Client: Which surface of the target does this minibinder cover? The target is the HTH-type transcriptional regulator NsrR, and the binder has 63 residues.

Target sequence: MHLTHYTDYSLRVLMYIAVKPKEELTQIKEISEAYDISKNHLMKVVYQLGKLGYIETVRGRSGGMRLLKNPDDINIGQLVRQTEDNFHLVECFQNHNTCPIAGACRLQGVLGEALRAYLAVLDRYTLSDMTENRETLGRLLQI

Starting binder: DLDEMLVREAMFLIAWFLENGYDELFDAVMEEVDDDGDDDDDFEELLRRARDLYDRIVAARAQ

Co-folded model of the target and the binder:
Amino acid sequence: MHLTHYTDYSLRVLMYIAVKPKEELTQIKEISEAYDISKNHLMKVVYQLGKLGYIETVRGRSGGMRLLKNPDDINIGQLVRQTEDNFHLVECFQNHNTCPIAGACRLQGVLGEALRAYLAVLDRYTLSDMTENRETLGRLLQI
Amino acid sequence: DLDEMLVREAMFLIAWFLENGYDELFDAVMEEVDDDGDDDDDFEELLRRARDLYDRIVAARAQ
């Protein structure tokens, strides 16, 4: 199972911002340099995280972005659900499934159970849990 | 430098579109530049399209 680059980058962006001092704004350039993620991908990620209400964007010369939600309130399972579209585990999870045994397929049911178990694990964690080692993360990200 | 100027423009456009309720139109721009490339040309193209949309909306509101 692969998460999309979009979900992966969203998680990385939120972790980076959460590690920074709360009063500091974060700019796309510093995240791009820290993770070697292209600015066009980051522009798309930042836009969507703002749309979902995870971050706010601040205009101006000293502008940037910061968390809009408390890290304790950012559930990893929920975030992954919002940034993934249908979890394309197999083609039969896609819209317009053309499998001739759709509706009676036990394999689809078993894979659905596996996906729910995967998400149930993520549901136990918050962004705060992912950044408990913030001093170490800060050094590695050069914050 | 130019890179910092482009990043500031990106933040301005993101904030402006979200604040003014034009997110559906901005979604379309984001989908138009659906290239897997990881270079500055893709970023500049995305900015150009987003700025063009911004200019058109502002002009339409001014009439």

Consultant: It lies across the target helix carrying M43, V46 and Y47, and reaches the strand at T57 and the loop at R59. The target lysines K29, K39, K44 and K51 bring positive charge to this surface. All structures and binding effects here are computed rather than measured, so experiments could tell a different story.

Client: What does the binder edit F12→E do?

Consultant: Computed binding stays about the same. The phenylalanine rests against target R59, and glutamate keeps that contact while adding a hydrogen bond to the backbone of target G60. Elsewhere, binder D40 gains a salt bridge to target K39 and binder L47 leaves target M43. The exchange brings no net benefit, so the starting design remains the running best.

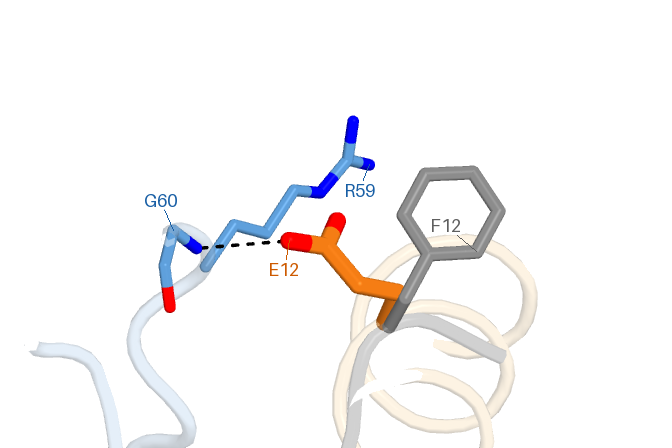
F12→E beside target R59 and G60, with the old side chain in gray, the new one in orange and target residues in blue. These views use one predicted model apiece and draw its polar contacts as dashes; only those that persist from model to model count as bonds in the text.

Client: And A15→L, in the binder's first helix?

Consultant: Computed binding goes down. Both alanine and leucine touch target R59, so the larger side chain finds no new partner. Leucine may be too bulky for the site, though the contacts alone don't explain the loss. Alanine stays.

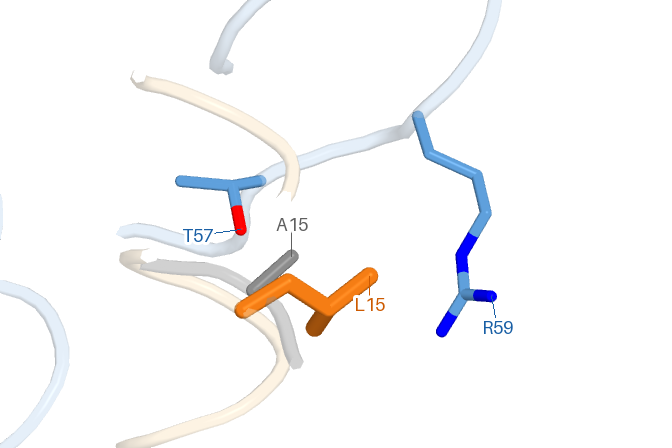
A15→L with target T57 and R59.

Client: What about D3→E, near the start of that helix?

Consultant: The predicted effect is positive, and this variant becomes the running best. Aspartate already forms salt bridges with target K29 and K39. Glutamate keeps them and also lies against both lysines, plausibly because its extra methylene gives it more reach with the same charge.

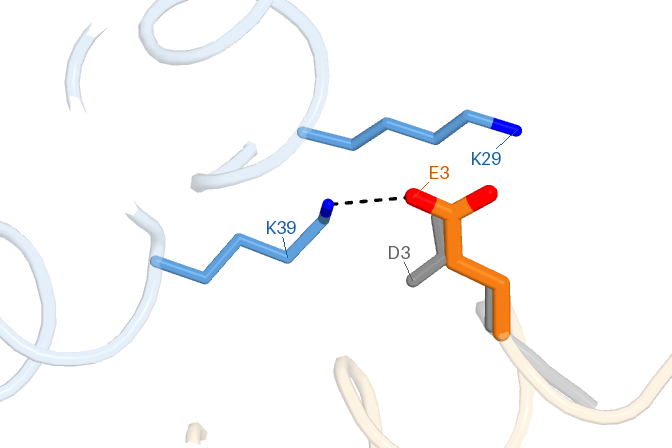
D3→E with target K29 and K39.

Client: How does F43→Y fare, in the binder's third helix?

Consultant: Computed binding goes down sharply, and the edit is dropped. Either ring sits against target K39, N40 and M43, and binder I14 even gains a contact with target T57. The added hydroxyl could be awkward to accommodate in this particular design, but nothing in the contacts accounts for so large a fall.

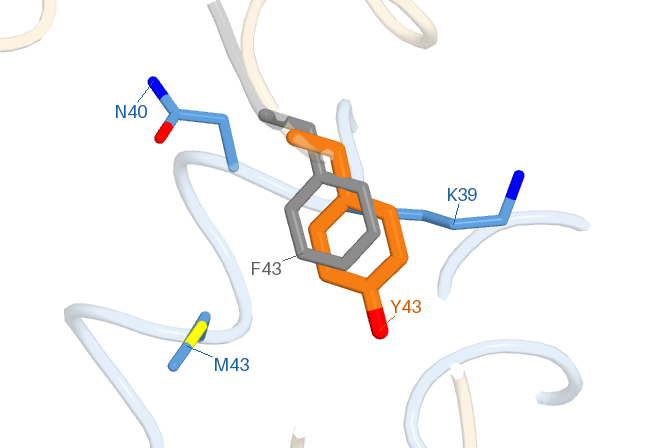
F43→Y with target K39, N40 and M43.

Client: And F43→D at the same position?

Consultant: The predicted effect is strongly negative. Phenylalanine covers target K39, N40 and M43, whereas the aspartate cannot be placed reliably, so its contacts are unknown. A short, charged group is probably a poor substitute for a ring next to methionine. The running best keeps F43.

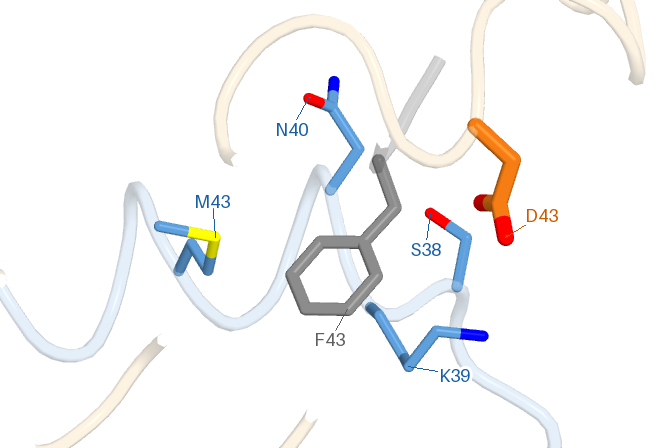
F43→D with target S38, K39, N40 and M43.

Client: What happens with D34→W, in the loop after the binder's second helix?

Consultant: There is little change in computed binding. Aspartate only grazes target N40, while tryptophan reaches target Y6, H41 and K44 and makes a backbone hydrogen bond to H41. However, binder M30 and V33 lose their backbone hydrogen bonds to target K44, and binder D35 leaves H41. The gains and losses may cancel, and the edit isn't kept.

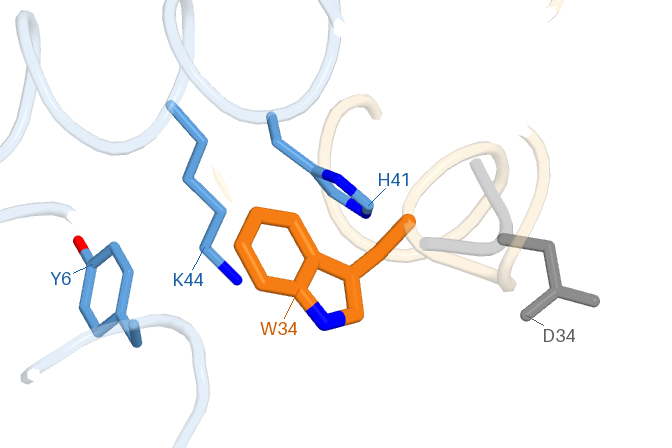
D34→W with target Y6, H41 and K44.

Client: What about the combination A15→T + D23→T + M30→V + F43→Y?

Consultant: Together they leave computed binding about level, so the running best stands. Binder T15 adds a hydrogen bond to target T57, and binder T23 lies against target Y47 and K51. Binder V30 still touches target K44 but lacks methionine's backbone hydrogen bond to it and its contact with Y47. Binder Y43 keeps the old ring's partners. Since F43→Y alone is costly on this same design, the other edits appear to offset or remove that cost, though this variant can't say which.

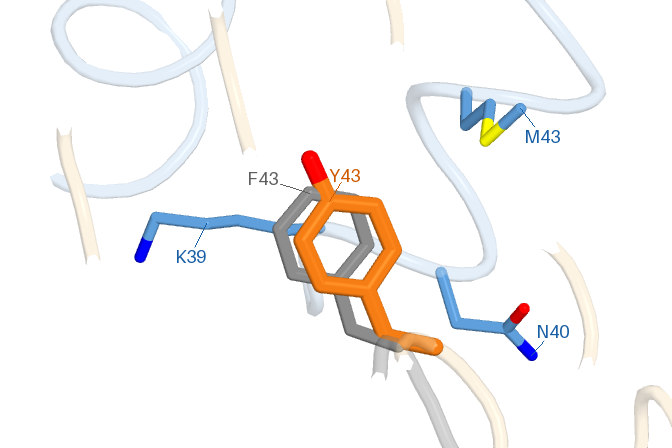
F43→Y, one edit of the combination, with target K39, N40 and M43.

Client: And A15→T by itself?

Consultant: Computed binding goes up, and T15 joins E3 in the running best. Threonine retains alanine's contact with target R59 and hydrogen-bonds to target T57. Set beside the leucine result, this suggests that the site rewards a compact side chain with a hydroxyl. Other contacts shift too: binder R8 meets target G60 and binder F17 meets target Y47, while some with target N40 and K44 disappear.

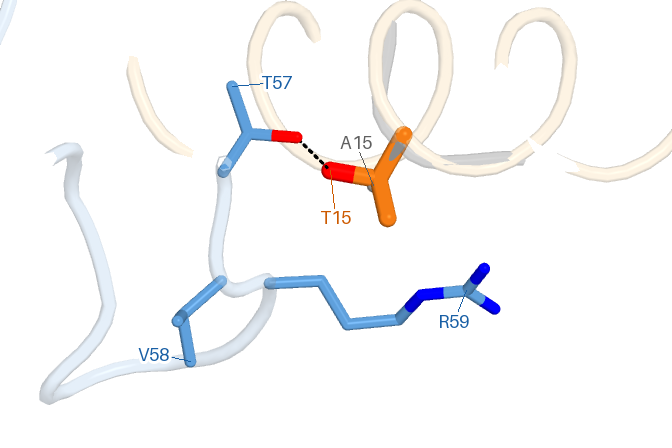
A15→T with target T57, V58 and R59.

Client: What comes of V7→D + M11→I + D23→T + D34→P?

Consultant: The predicted effect is positive, and all four edits enter the running best. Where valine simply touches target K39, binder D7 adds a salt bridge to it and a contact with target I28. Binder I11 keeps methionine's contacts with target I28 and T57 but loses G64. Binder T23 trades contact with target K51 for contact with Y47, which it hydrogen-bonds through the backbone. Binder P34, like the aspartate before it, hardly reaches target N40. The new charge pair is an appealing explanation, but no variant isolates it.

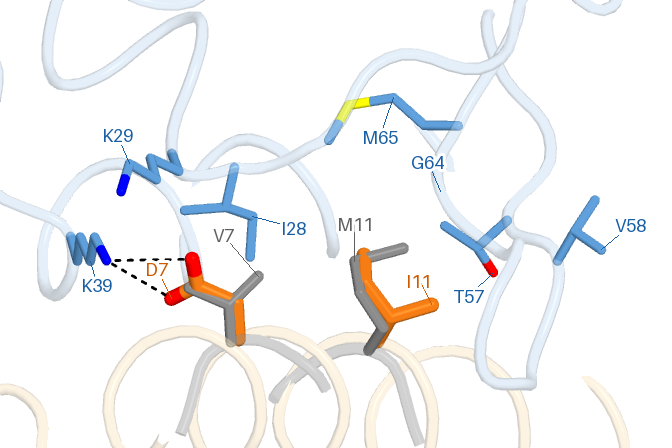
M11→I and V7→D with target I28, K29, K39, T57 and G64.

Client: How about L18→S, toward the end of the first helix?

Consultant: That sends computed binding down. Leucine spans target Y47, G50 and K51, while serine only brushes Y47, and binder T23 also stops resting on that ring. This patch seems to need a sizeable nonpolar side chain to cover it, so leucine stays.

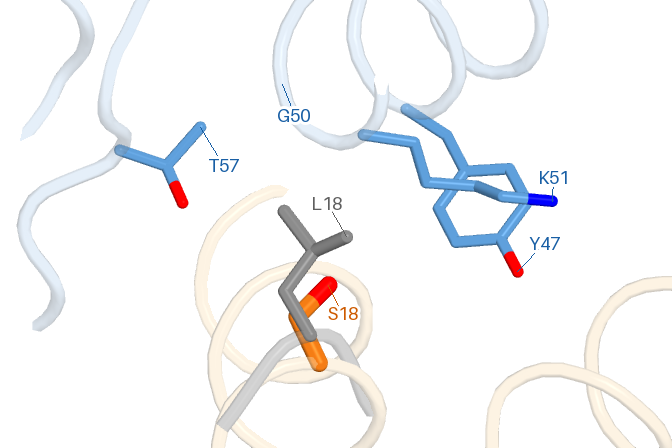
L18→S with target Y47, G50, K51 and T57.

Client: What does F43→Y do on the current running best?

Consultant: This time computed binding is essentially unchanged, and phenylalanine is retained. Both rings again contact target K39, N40 and M43. The same edit thus goes from very costly to tolerated once other binder positions change. The contacts don't reveal why, but it is a warning against assuming that a result transfers between designs.

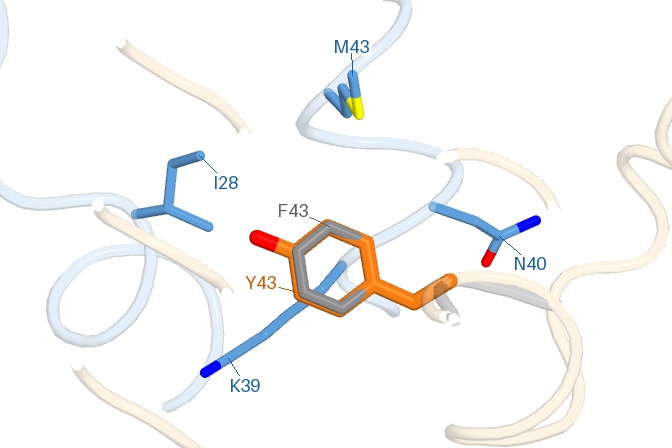
F43→Y with target I28, K39, N40 and M43.

Client: And F12→E on this design?

Consultant: The predicted effect is neutral, so it isn't carried forward. Glutamate leans on target R59 as phenylalanine does, here without the hydrogen bond to target G60. With similar results in two settings, binder position 12 appears not to need an aromatic ring.

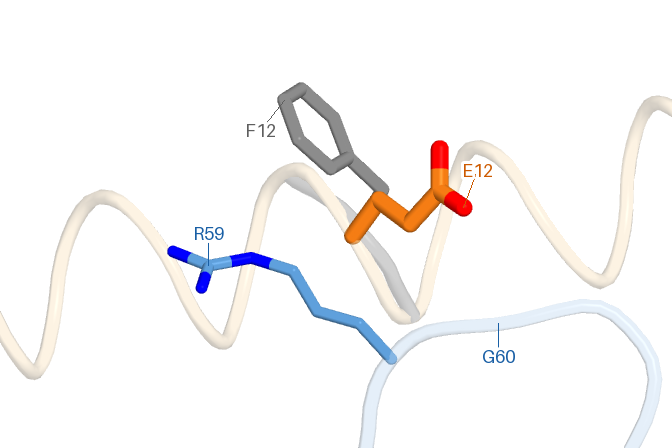
F12→E with target R59 and G60.

Client: What about E3→D, which restores the starting residue?

Consultant: Computed binding holds roughly steady, and E3 stays. Glutamate has salt bridges to target K29 and K39, while aspartate makes only a marginal contact with K39. But glutamate also sits near the like charge of target E33, and binder D7 now pairs with K39. Either could explain why the longer acid matters less than before.

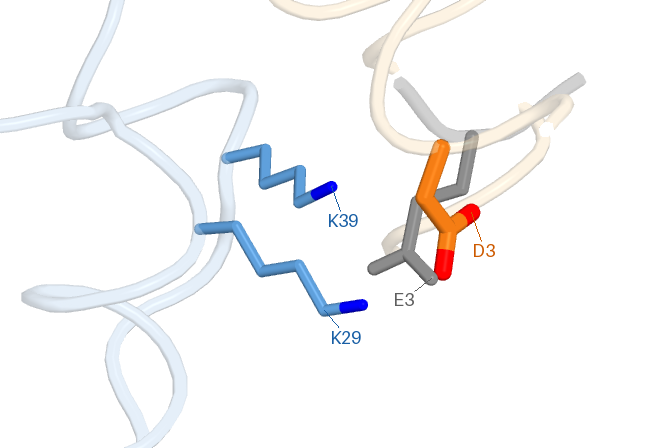
E3→D with target K29 and K39.

Client: How does T15→W + L18→A + D27→E + D39→L turn out?

Consultant: The predicted effect is negative, and none of these edits is kept. Binder W15 loses the hydrogen bond to target T57, and binder A18 gives up most of leucine's coverage of target Y47, G50 and K51. Binder E27 keeps the salt bridge to target K51 but hydrogen-bonds to target Q48 in place of Y47. Binder L39 leaves target S38 and finds no stable partner. The salt bridges from binder D7 and E19 also vanish. The loss at position 18 echoes the serine variant, but the blame can't be assigned to one edit.

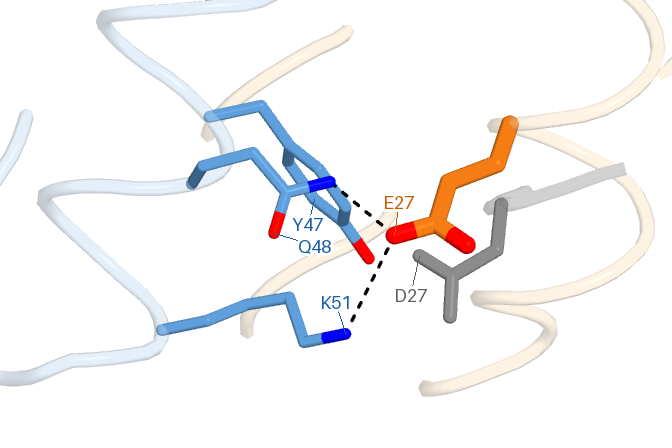
D27→E, one edit of the combination, with target Y47, Q48 and K51.

Client: And E3→D + I11→Y + E19→R + F43→Y?

Consultant: Computed binding barely moves, leaving the running best as it is. Binder Y11 extends beyond isoleucine's contacts to target Q27, G63 and G64, with hydrogen bonds to Q27 and the backbone of target I28. Against that, binder R19 replaces a salt bridge to target R59 with a nearby like charge. Binder D3 pairs with target K29 alone, and binder Y43 keeps the same neighbours. A gain at position 11 might be masked by repulsion at 19, but neither edit is seen separately.

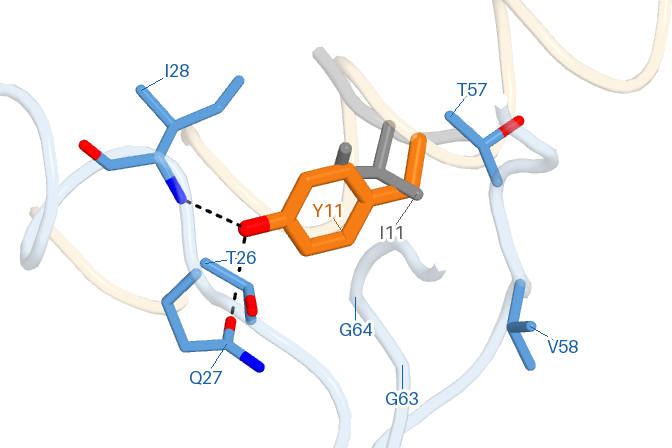
I11→Y, one edit of the combination, with target Q27, I28, T57, G63 and G64.

Client: What does D39→E do, in the binder's third helix?

Consultant: It makes no real difference to computed binding and isn't adopted. Either acid rests against target S38, so the extra length seems to offer nothing new. Elsewhere, binder T23 no longer lies against target Y47, without an evident cost.

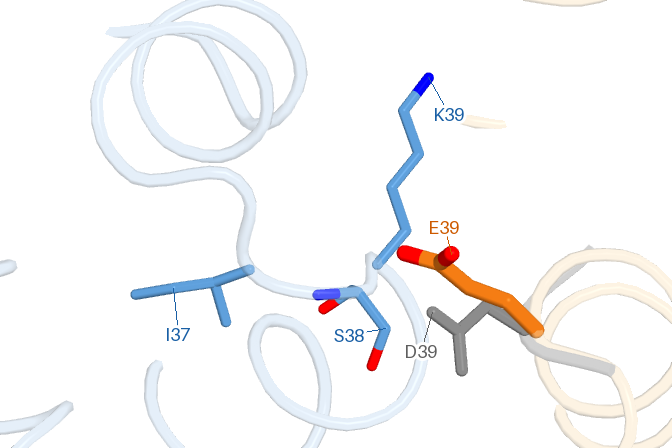
D39→E with target I37, S38 and K39.

Client: And T23→D, in the second helix?

Consultant: The predicted effect is negligible, and threonine stays. Binder T23 touches target Y47 and makes a backbone hydrogen bond to it; aspartate also hydrogen-bonds to Y47 but rests on target K51. Meanwhile, binder D7 swaps its salt bridge with target K39 for hydrogen bonds to the backbone of target I28 and K29, and binder A10 leaves target M43. Threonine therefore seems dispensable to the gain from the four edits it arrives with.

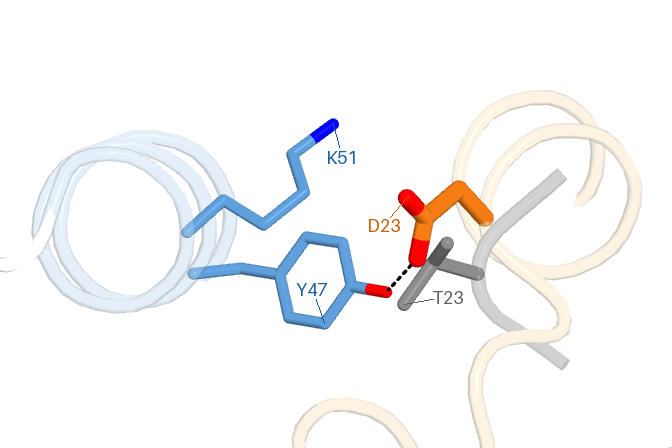
T23→D with target Y47 and K51.

Client: Which design is best overall?

Consultant: The one carrying D3→E + V7→D + M11→I + A15→T + D23→T + D34→P. Its computed binding is far above that of the start, and its interface is predicted with confidence.

Final binder: DLEEMLDREAIFLITWFLENGYTELFDAVMEEVPDDGDDDDDFEELLRRARDLYDRIVAARAQ

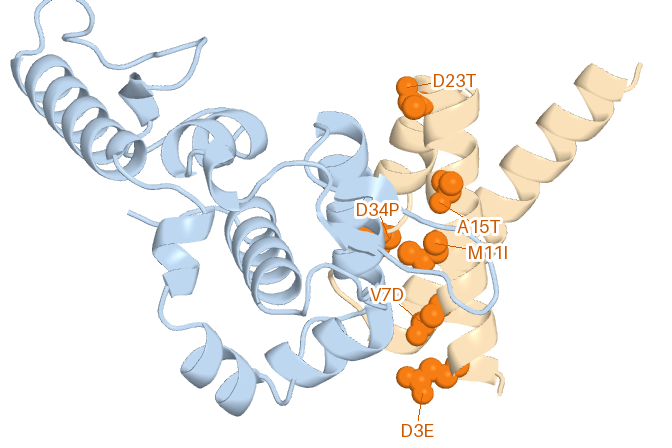
The whole final complex, with the target in pale blue, the binder in pale orange and side chains that differ from the start as orange spheres.

Client: So what does this target want from a binder?

Consultant: The predictions favor a nonpolar centre bordered by acids. Binder A10, I14, L18, F26, M30, F43, L46 and L47 cover the target helix around M43 and Y47, while binder I11 sits on target I28 and T57. Around them, binder E3 pairs with target K29 and K39, binder D7 with target K39, binder E19 with target R59, binder D27 with target K51 and binder D35 with target K44. Many of these roles rest on modelled contacts alone.

The single edits point most clearly to a sizeable hydrophobic residue at binder position 18, a compact hydrogen-bonding one such as threonine at 15, and phenylalanine at 43. Glutamate at 3 helps or is neutral, depending on the design. Positions 12, 23, 34 and 39 tolerate the alternatives tried. The predictions argue against leucine at 15, serine at 18 and aspartate at 43, and they call for caution with tyrosine at 43, whose effect depends on the rest of the binder.